Shaping a nanobody against the helices of an Hpt domain

The site on this Hpt domain-containing protein from Palleronia posed a problem of mixed chemistry. Its helices presented leucines, valines and alanines, with a phenylalanine on a nearby loop, alongside glutamates, a histidine and an arginine. A binder had to cover nonpolar surface without stranding charged groups away from water or a partner. All structures and binding effects described here were computational predictions, not measurements.

The target sequence was: MTGESDLLNLETVALLQREFAPAVLAELVDLFAVEAAPILAQIDSGHDPSAADFHSLRGAALALGLTGVAAAAQSCEERIAAGRPAQMGRLRGLIDRSVAALCDRIGADQTRKSASVSSSVMSR

The starting nanobody was: QVQLQESGGGLVQPGGSLRLSCAASGDIFDINRVGWYRQAPGHQRELVAVKSDGDRTIYTESVKGRFTISRDNARKMVYLQMNSLKPEDTAVYYCNAVILYEEGGVLRSSVYWGQGTQVTVSS

In silico complex, binder last:
Amino acid sequence: MTGESDLLNLETVALLQREFAPAVLAELVDLFAVEAAPILAQIDSGHDPSAADFHSLRGAALALGLTGVAAAAQSCEERIAAGRPAQMGRLRGLIDRSVAALCDRIGADQTRKSASVSSSVMSR
Amino acid sequence: QVQLQESGGGLVQPGGSLRLSCAASGDIFDINRVGWYRQAPGHQRELVAVKSDGDRTIYTESVKGRFTISRDNARKMVYLQMNSLKPEDTAVYYCNAVILYEEGGVLRSSVYWGQGTQVTVSS
Repeated sequence: MTGESDLLNLETVALLQREFAPAVLAELVDLFAVEAAPILAQIDSGHDPSAADFHSLRGAALALGLTGVAAAAQSCEERIAAGRPAQMGRLRGLIDRSVAALCDRIGADQTRKSASVSSSVMSR
Repeated sequence: QVQLQESGGGLVQPGGSLRLSCAASGDIFDINRVGWYRQAPGHQRELVAVKSDGDRTIYTESVKGRFTISRDNARKMVYLQMNSLKPEDTAVYYCNAVILYEEGGVLRSSVYWGQGTQVTVSS
């Protein structure tokens, strides 16, 4: 329940590692973080994200094998659709832990600032 | 089963334009994100552009301002408009998608590639 398999679909992560070079995969993880940021900002400011926002978060999470985030986003989406408050209290922590777990799996410390380093190296 | 099919490649002079298309077919619930990648002989396949289900896009630096990725979800189409083409843009261009599909009532995702379309920019 609290293990890596609760956060990540390892079959999907392995597929991504096979299909994408490490630098590209790091950029795709960064894209997810950018996609999640507005939703987290709404939550932090006391606004409720829309069902469409949670739908997009779910899809982005599934694309990267972030199975825990996808399940939480689905629950939030379904509650809003049923006229109930989304239960978002643990979503930030779950996203942070899930991204960290993914970064650990794909070479976490190398995902920081890879794009800027790649640009410098490419210009040589 | 999901299939991606590129079209629109060809020979073009420097400064010219091409529009690549990618048609997705098969058991598709939703196309979550789409991308164009390219590979020149002797090089690794590199990212050109990726568009998420939201409004987010990323482009590799060398194509910013010249290339535009877009999608038509209703038709399951992805496009790459390439303007101001340069010889260094010569490569095989691949469409890539992360596609959601249902399997036994469970929503899953997978990564798919097209077979590629050649773009050649030369005088």

Residues are numbered sequentially along each chain, not by an antibody scheme. Every mutation was made in the binder, and each candidate was built on the running best and compared with it.

The first candidate changed Asn32 to Ile in CDR1 and ranked far lower than the starting design. The asparagine had rested against target Gly59 and hydrogen-bonded to its backbone. Isoleucine, whose side chain cannot make that bond, only grazed target His55, Gly59 and Leu62. The nanobody also shifted, gaining a hydrogen bond from its Asp53 to target His55 but pulling its Tyr37 off target Phe20 and Val24.

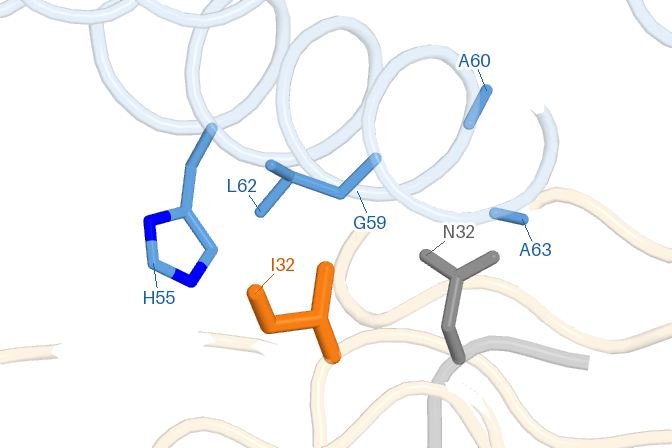
Asn32 to Ile, with the old side chain in gray, the new one in orange and target residues, including His55, Gly59 and Leu62, in blue. Each close-up shows one of several predicted models, with close polar atoms joined by dashes; the description keeps to bonds found in a majority of the models.

Changing Ser52 to Leu in CDR2 made the modelled interaction much weaker. The serine had hydrogen-bonded to target Glu35, and leucine probably put nonpolar bulk where the carboxylate needed a partner. The candidate could not be placed reliably on the target, so its new contacts were unknown.

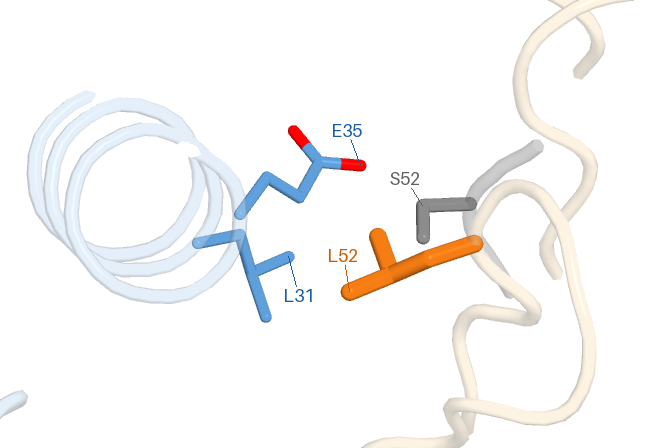
Ser52 to Leu, shown with target Leu31 and Glu35.

A candidate combining Asp30 to Tyr in CDR1 with Val111 to Leu in CDR3 scored far below the running best. Asp30 had made no lasting contact, whereas Val111 had nestled against target Leu15, Glu19 and Phe20. A longer side chain may have crowded that spot, but no trustworthy arrangement emerged, and neither mutation could be blamed alone.

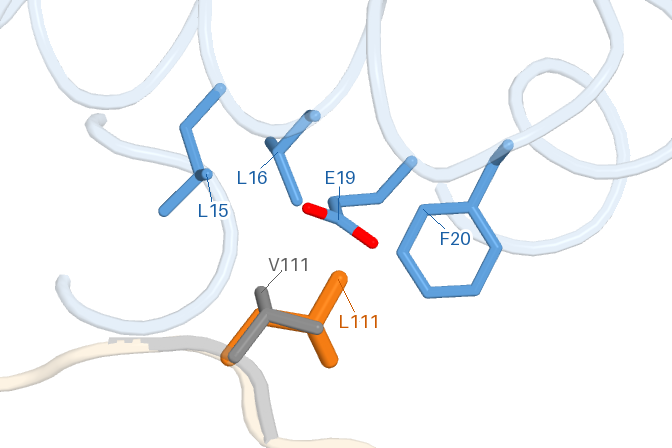
Val111 to Leu, with the variant laid onto the earlier design's pose beside target Leu15, Leu16, Glu19 and Phe20.

With Val98 to Tyr in CDR3, the design came out far behind in the prediction. The valine had lain against target Ala63, and the tyrosine version had no well-defined binding mode. A plausible reading was that the ring needed more room than this position offered.

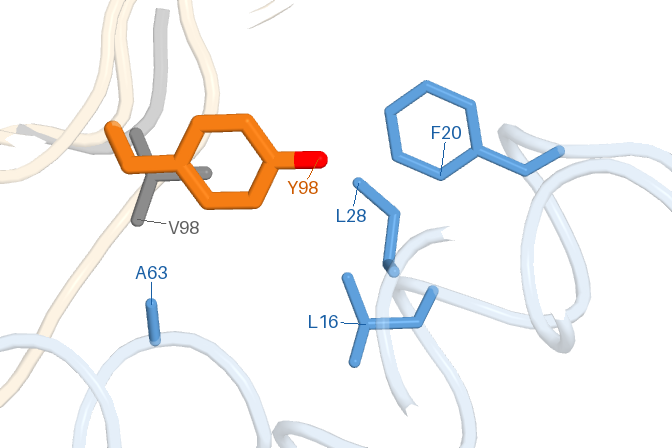
Val98 to Tyr among target Leu16, Phe20, Leu28 and Ala63.

Asn32 to Phe, paired with Arg56 to Val in CDR2, ranked lower. The phenylalanine spread over target His55, Arg58, Gly59 and Leu62 but gave up the backbone hydrogen bond. Valine kept the arginine's contacts with target Val34 and Glu35 and added Leu31, while removing a positive charge beside the glutamate. The wider packing apparently did not repay what was lost.

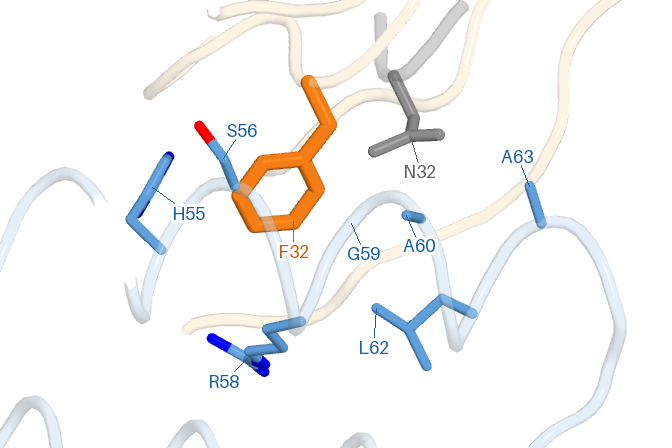
Asn32 to Phe, with target residues including His55, Arg58, Gly59 and Leu62.

The modelled interaction weakened sharply when Val98 to Ser was combined with Ser109 to Thr in CDR3. Val98 had covered target Ala63, and Ser109 had hydrogen-bonded to the backbone of target Leu62. Lost nonpolar contact at 98 or an added methyl at 109 could each have hurt, but the complex was too uncertain to tell.

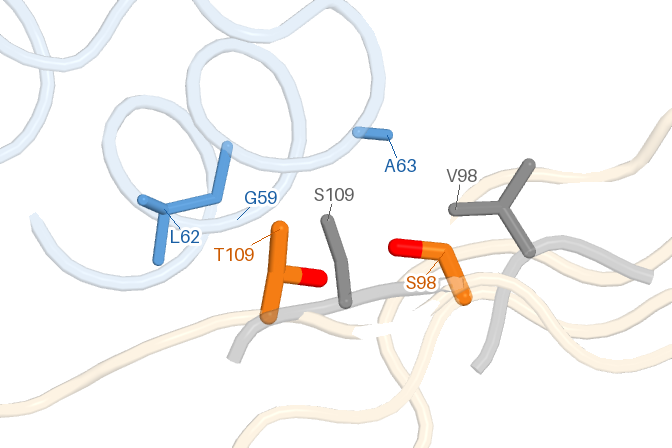
Val98 to Ser and Ser109 to Thr beside target Gly59, Leu62 and Ala63.

Val111 to Tyr scored below the running best. The ring kept contact with target Phe20 but traded Leu15 and Glu19 for Leu28, Ala63 and Leu64. Meanwhile binder Arg33, Tyr37 and Leu100 lost their packing against target Ala63, Val24 and Leu62, respectively, suggesting that the tyrosine was accommodated at their expense.

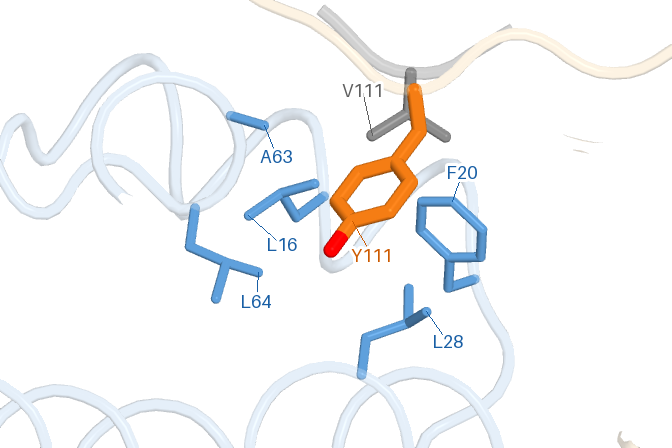
Val111 to Tyr, with the old binder laid onto the new pose near target Phe20, Leu28, Ala63 and Leu64.

Gly54 to Asp in CDR2, together with Val111 to Leu, came out behind in the prediction. The glycine had had no regular partner, and the aspartate merely brushed target Ala52. Leu111 left the valine's contacts for target Leu16 and Ala63. The nanobody moved, and its Leu100 and Leu107 both let go of target Leu62, which may account for the decline.

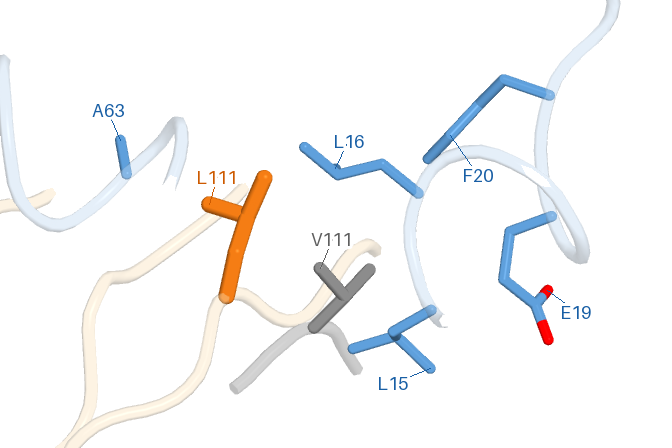
Val111 to Leu, shown with target Leu15, Leu16, Glu19, Phe20 and Ala63.

Another candidate carried Arg33 to Ser in CDR1 and Ile58 to Tyr in CDR2, and it ranked far lower. The arginine had formed a salt bridge with target Glu35 and touched Ala63, while serine held no stable contact. Tyrosine exchanged the isoleucine's packing on target Leu31 for a glancing touch on Glu27. Both positions thus gave up contacts with little in return.

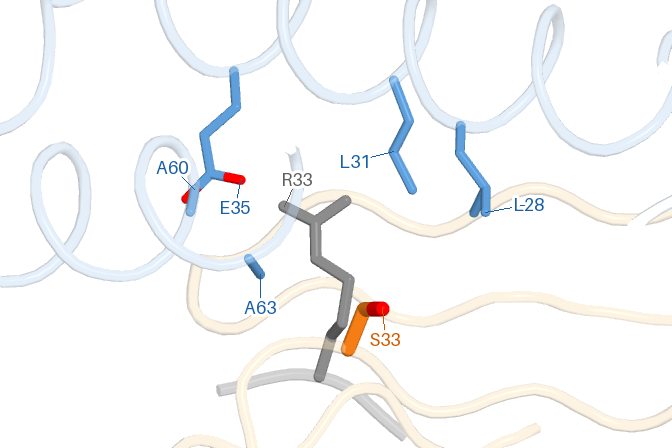
Arg33 to Ser, with target residues including Leu31, Glu35 and Ala63.

Ser109 to Ala scored above the starting design and became the running best. The hydrogen bond to the backbone of target Leu62 disappeared, leaving only light contacts with target Thr12, Leu15, Leu62 and Ala63. These did not explain the gain, though the hydroxyl may have cost more to strip of water than its bond returned.

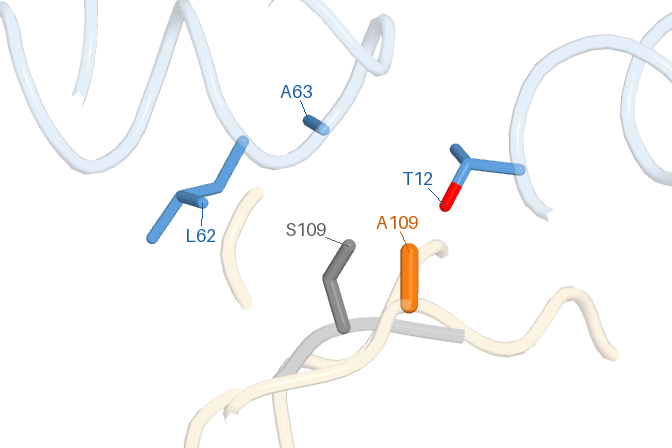
Ser109 to Ala beside target Thr12, Leu62 and Ala63.

On the Ala109 background, Arg33 to Phe with Tyr101 to Leu in CDR3 made the modelled interaction stronger, and both were carried forward. In place of the salt bridge to target Glu35, the phenylalanine settled into a nonpolar patch of target Leu28, Leu31, Ala60, Ala63 and Leu64. Binder Asn32 and Ala109 also closed onto target Ala63, and binder Val98 onto target Phe20. Position 101 had no persistent contact before or after, so Phe33 was the likelier cause, although it was never tested alone.

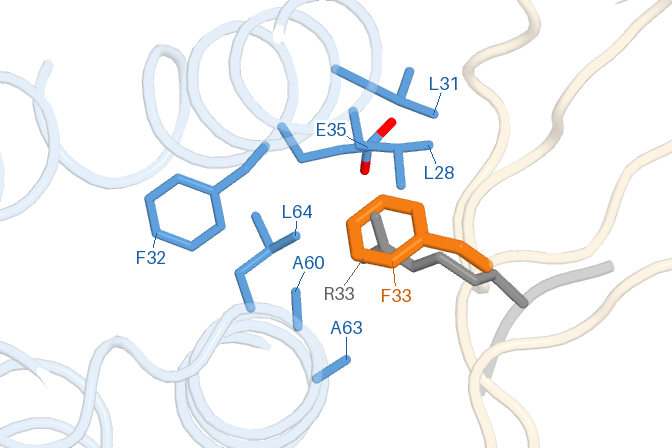
Arg33 to Phe, with target residues including Leu28, Leu31, Glu35, Ala63 and Leu64.

Leu100 to Glu and Ser110 to Thr, both in CDR3, left the design far behind in the prediction. The glutamate stayed against target Leu62 and added a salt bridge to target Arg58, as did binder Asp30, while position 110 still only skimmed target Leu15. Binder Leu107, however, lost target Leu62. The contacts hardly explained so large a drop, but partly burying a carboxylate beside a leucine may have been costly.

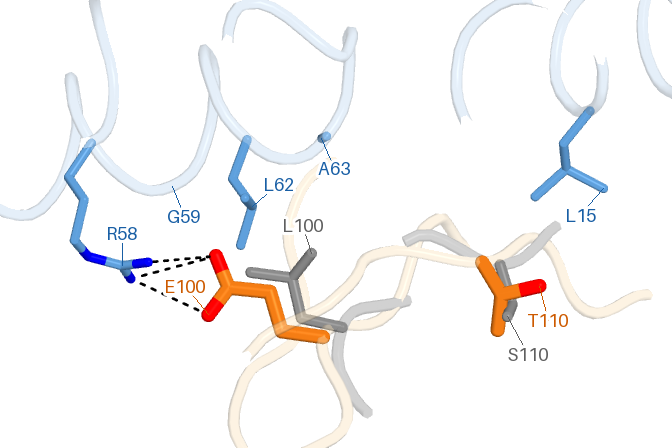
Leu100 to Glu and Ser110 to Thr, with target residues including Leu15, Arg58 and Leu62.

Reverting Phe33 to Arg and Ala109 to Ser gave a candidate that ranked lower. The salt bridge to target Glu35 returned, and the serine bonded to the backbone of target Leu62 and Ala63, but of the nonpolar patch the arginine reached only Leu31. This candidate differed from the start only by Leu101, so that mutation alone could not reproduce the running best's advantage.

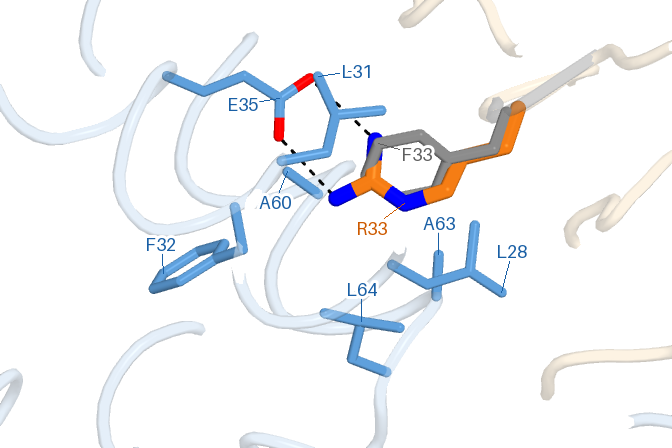
Phe33 to Arg, with target residues including Leu28, Leu31, Glu35 and Leu64.

Gly54 to Thr with Val111 to Phe scored far below the running best. The threonine, like the glycine, just reached target Glu35, and it also brushed target Ser56. The phenylalanine kept target Leu15 and Phe20 and swapped Glu19 for Leu16. The nanobody shifted, separating its Asn96 and Val98 from target Phe20 and its Phe33 from target Leu28. Extra bulk at 111 may again have disturbed the surrounding fit, though Thr54 could have contributed.

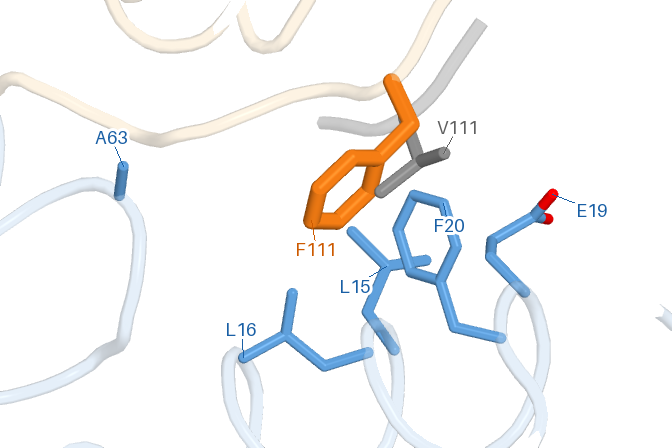
Val111 to Phe among target Leu15, Leu16, Glu19, Phe20 and Ala63.

Asn32 to Ile combined with Arg56 to Tyr came out ahead in the prediction, and both mutations were kept. Where the asparagine had by now packed only against target Ala63, isoleucine covered Gly59, Ala60 and Ala63. Tyrosine retained the packing on target Val34 and Glu35, although a backbone hydrogen bond to Glu35 was lost, as was binder Ser52's packing there. The same isoleucine had ranked far lower in the starting design. Earlier mutations may have changed its surroundings, or Tyr56 may have supplied the gain.

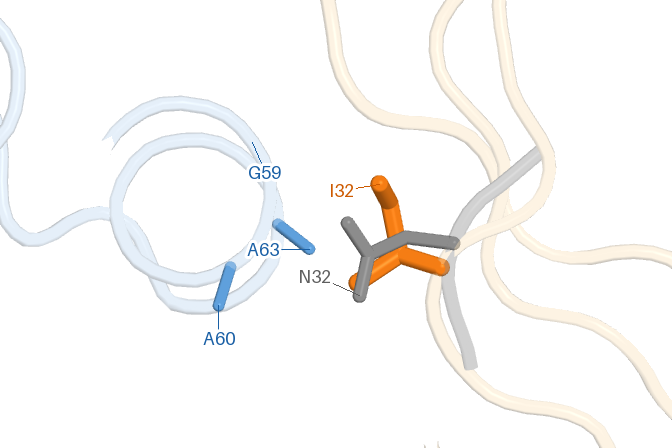
Asn32 to Ile beside target Gly59, Ala60 and Ala63.

That candidate was the best overall. Carrying Ile32, Phe33, Tyr56, Leu101 and Ala109, it ranked far higher than the start and had a confidently predicted interface.

Its sequence was: QVQLQESGGGLVQPGGSLRLSCAASGDIFDIIFVGWYRQAPGHQRELVAVKSDGDYTIYTESVKGRFTISRDNARKMVYLQMNSLKPEDTAVYYCNAVILLEEGGVLRASVYWGQGTQVTVSS

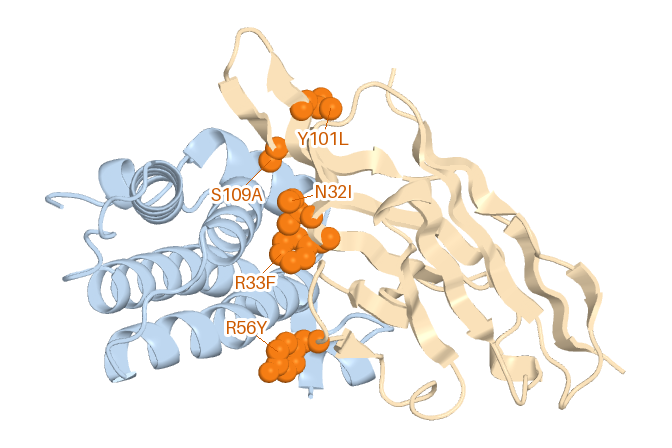
The whole final complex, with the target in pale blue, the binder in pale orange and the side chains that differ from the start as orange spheres.

Taken together, the predictions favored closely fitted nonpolar side chains against this target. They preferred a design with an aromatic ring at binder position 33, against target Leu28, Leu31, Ala63 and Leu64, and a small alanine at 109 beside target Ala63. Binder Leu100 and Leu107 covered target Leu62, while binder Tyr37, Asn96, Val98, Val111 and Trp113 gathered around target Phe20. Binder Ile32 and Tyr56 were favored as a pair, on the already modified background. The hydrogen bonds that remained ran from binder Ser52 to target Glu35 and from binder Trp113 to target Glu19.

The predictions argued against enlarging the binder's valines at 98 and 111 or replacing its small polar Ser52 with leucine. Less certainly, because the mutations came in pairs, they also disfavored a charge at 100, a serine at 33 and a side chain in place of Gly54. An added salt bridge or hydrogen bond did not rescue any candidate that had lost nonpolar packing.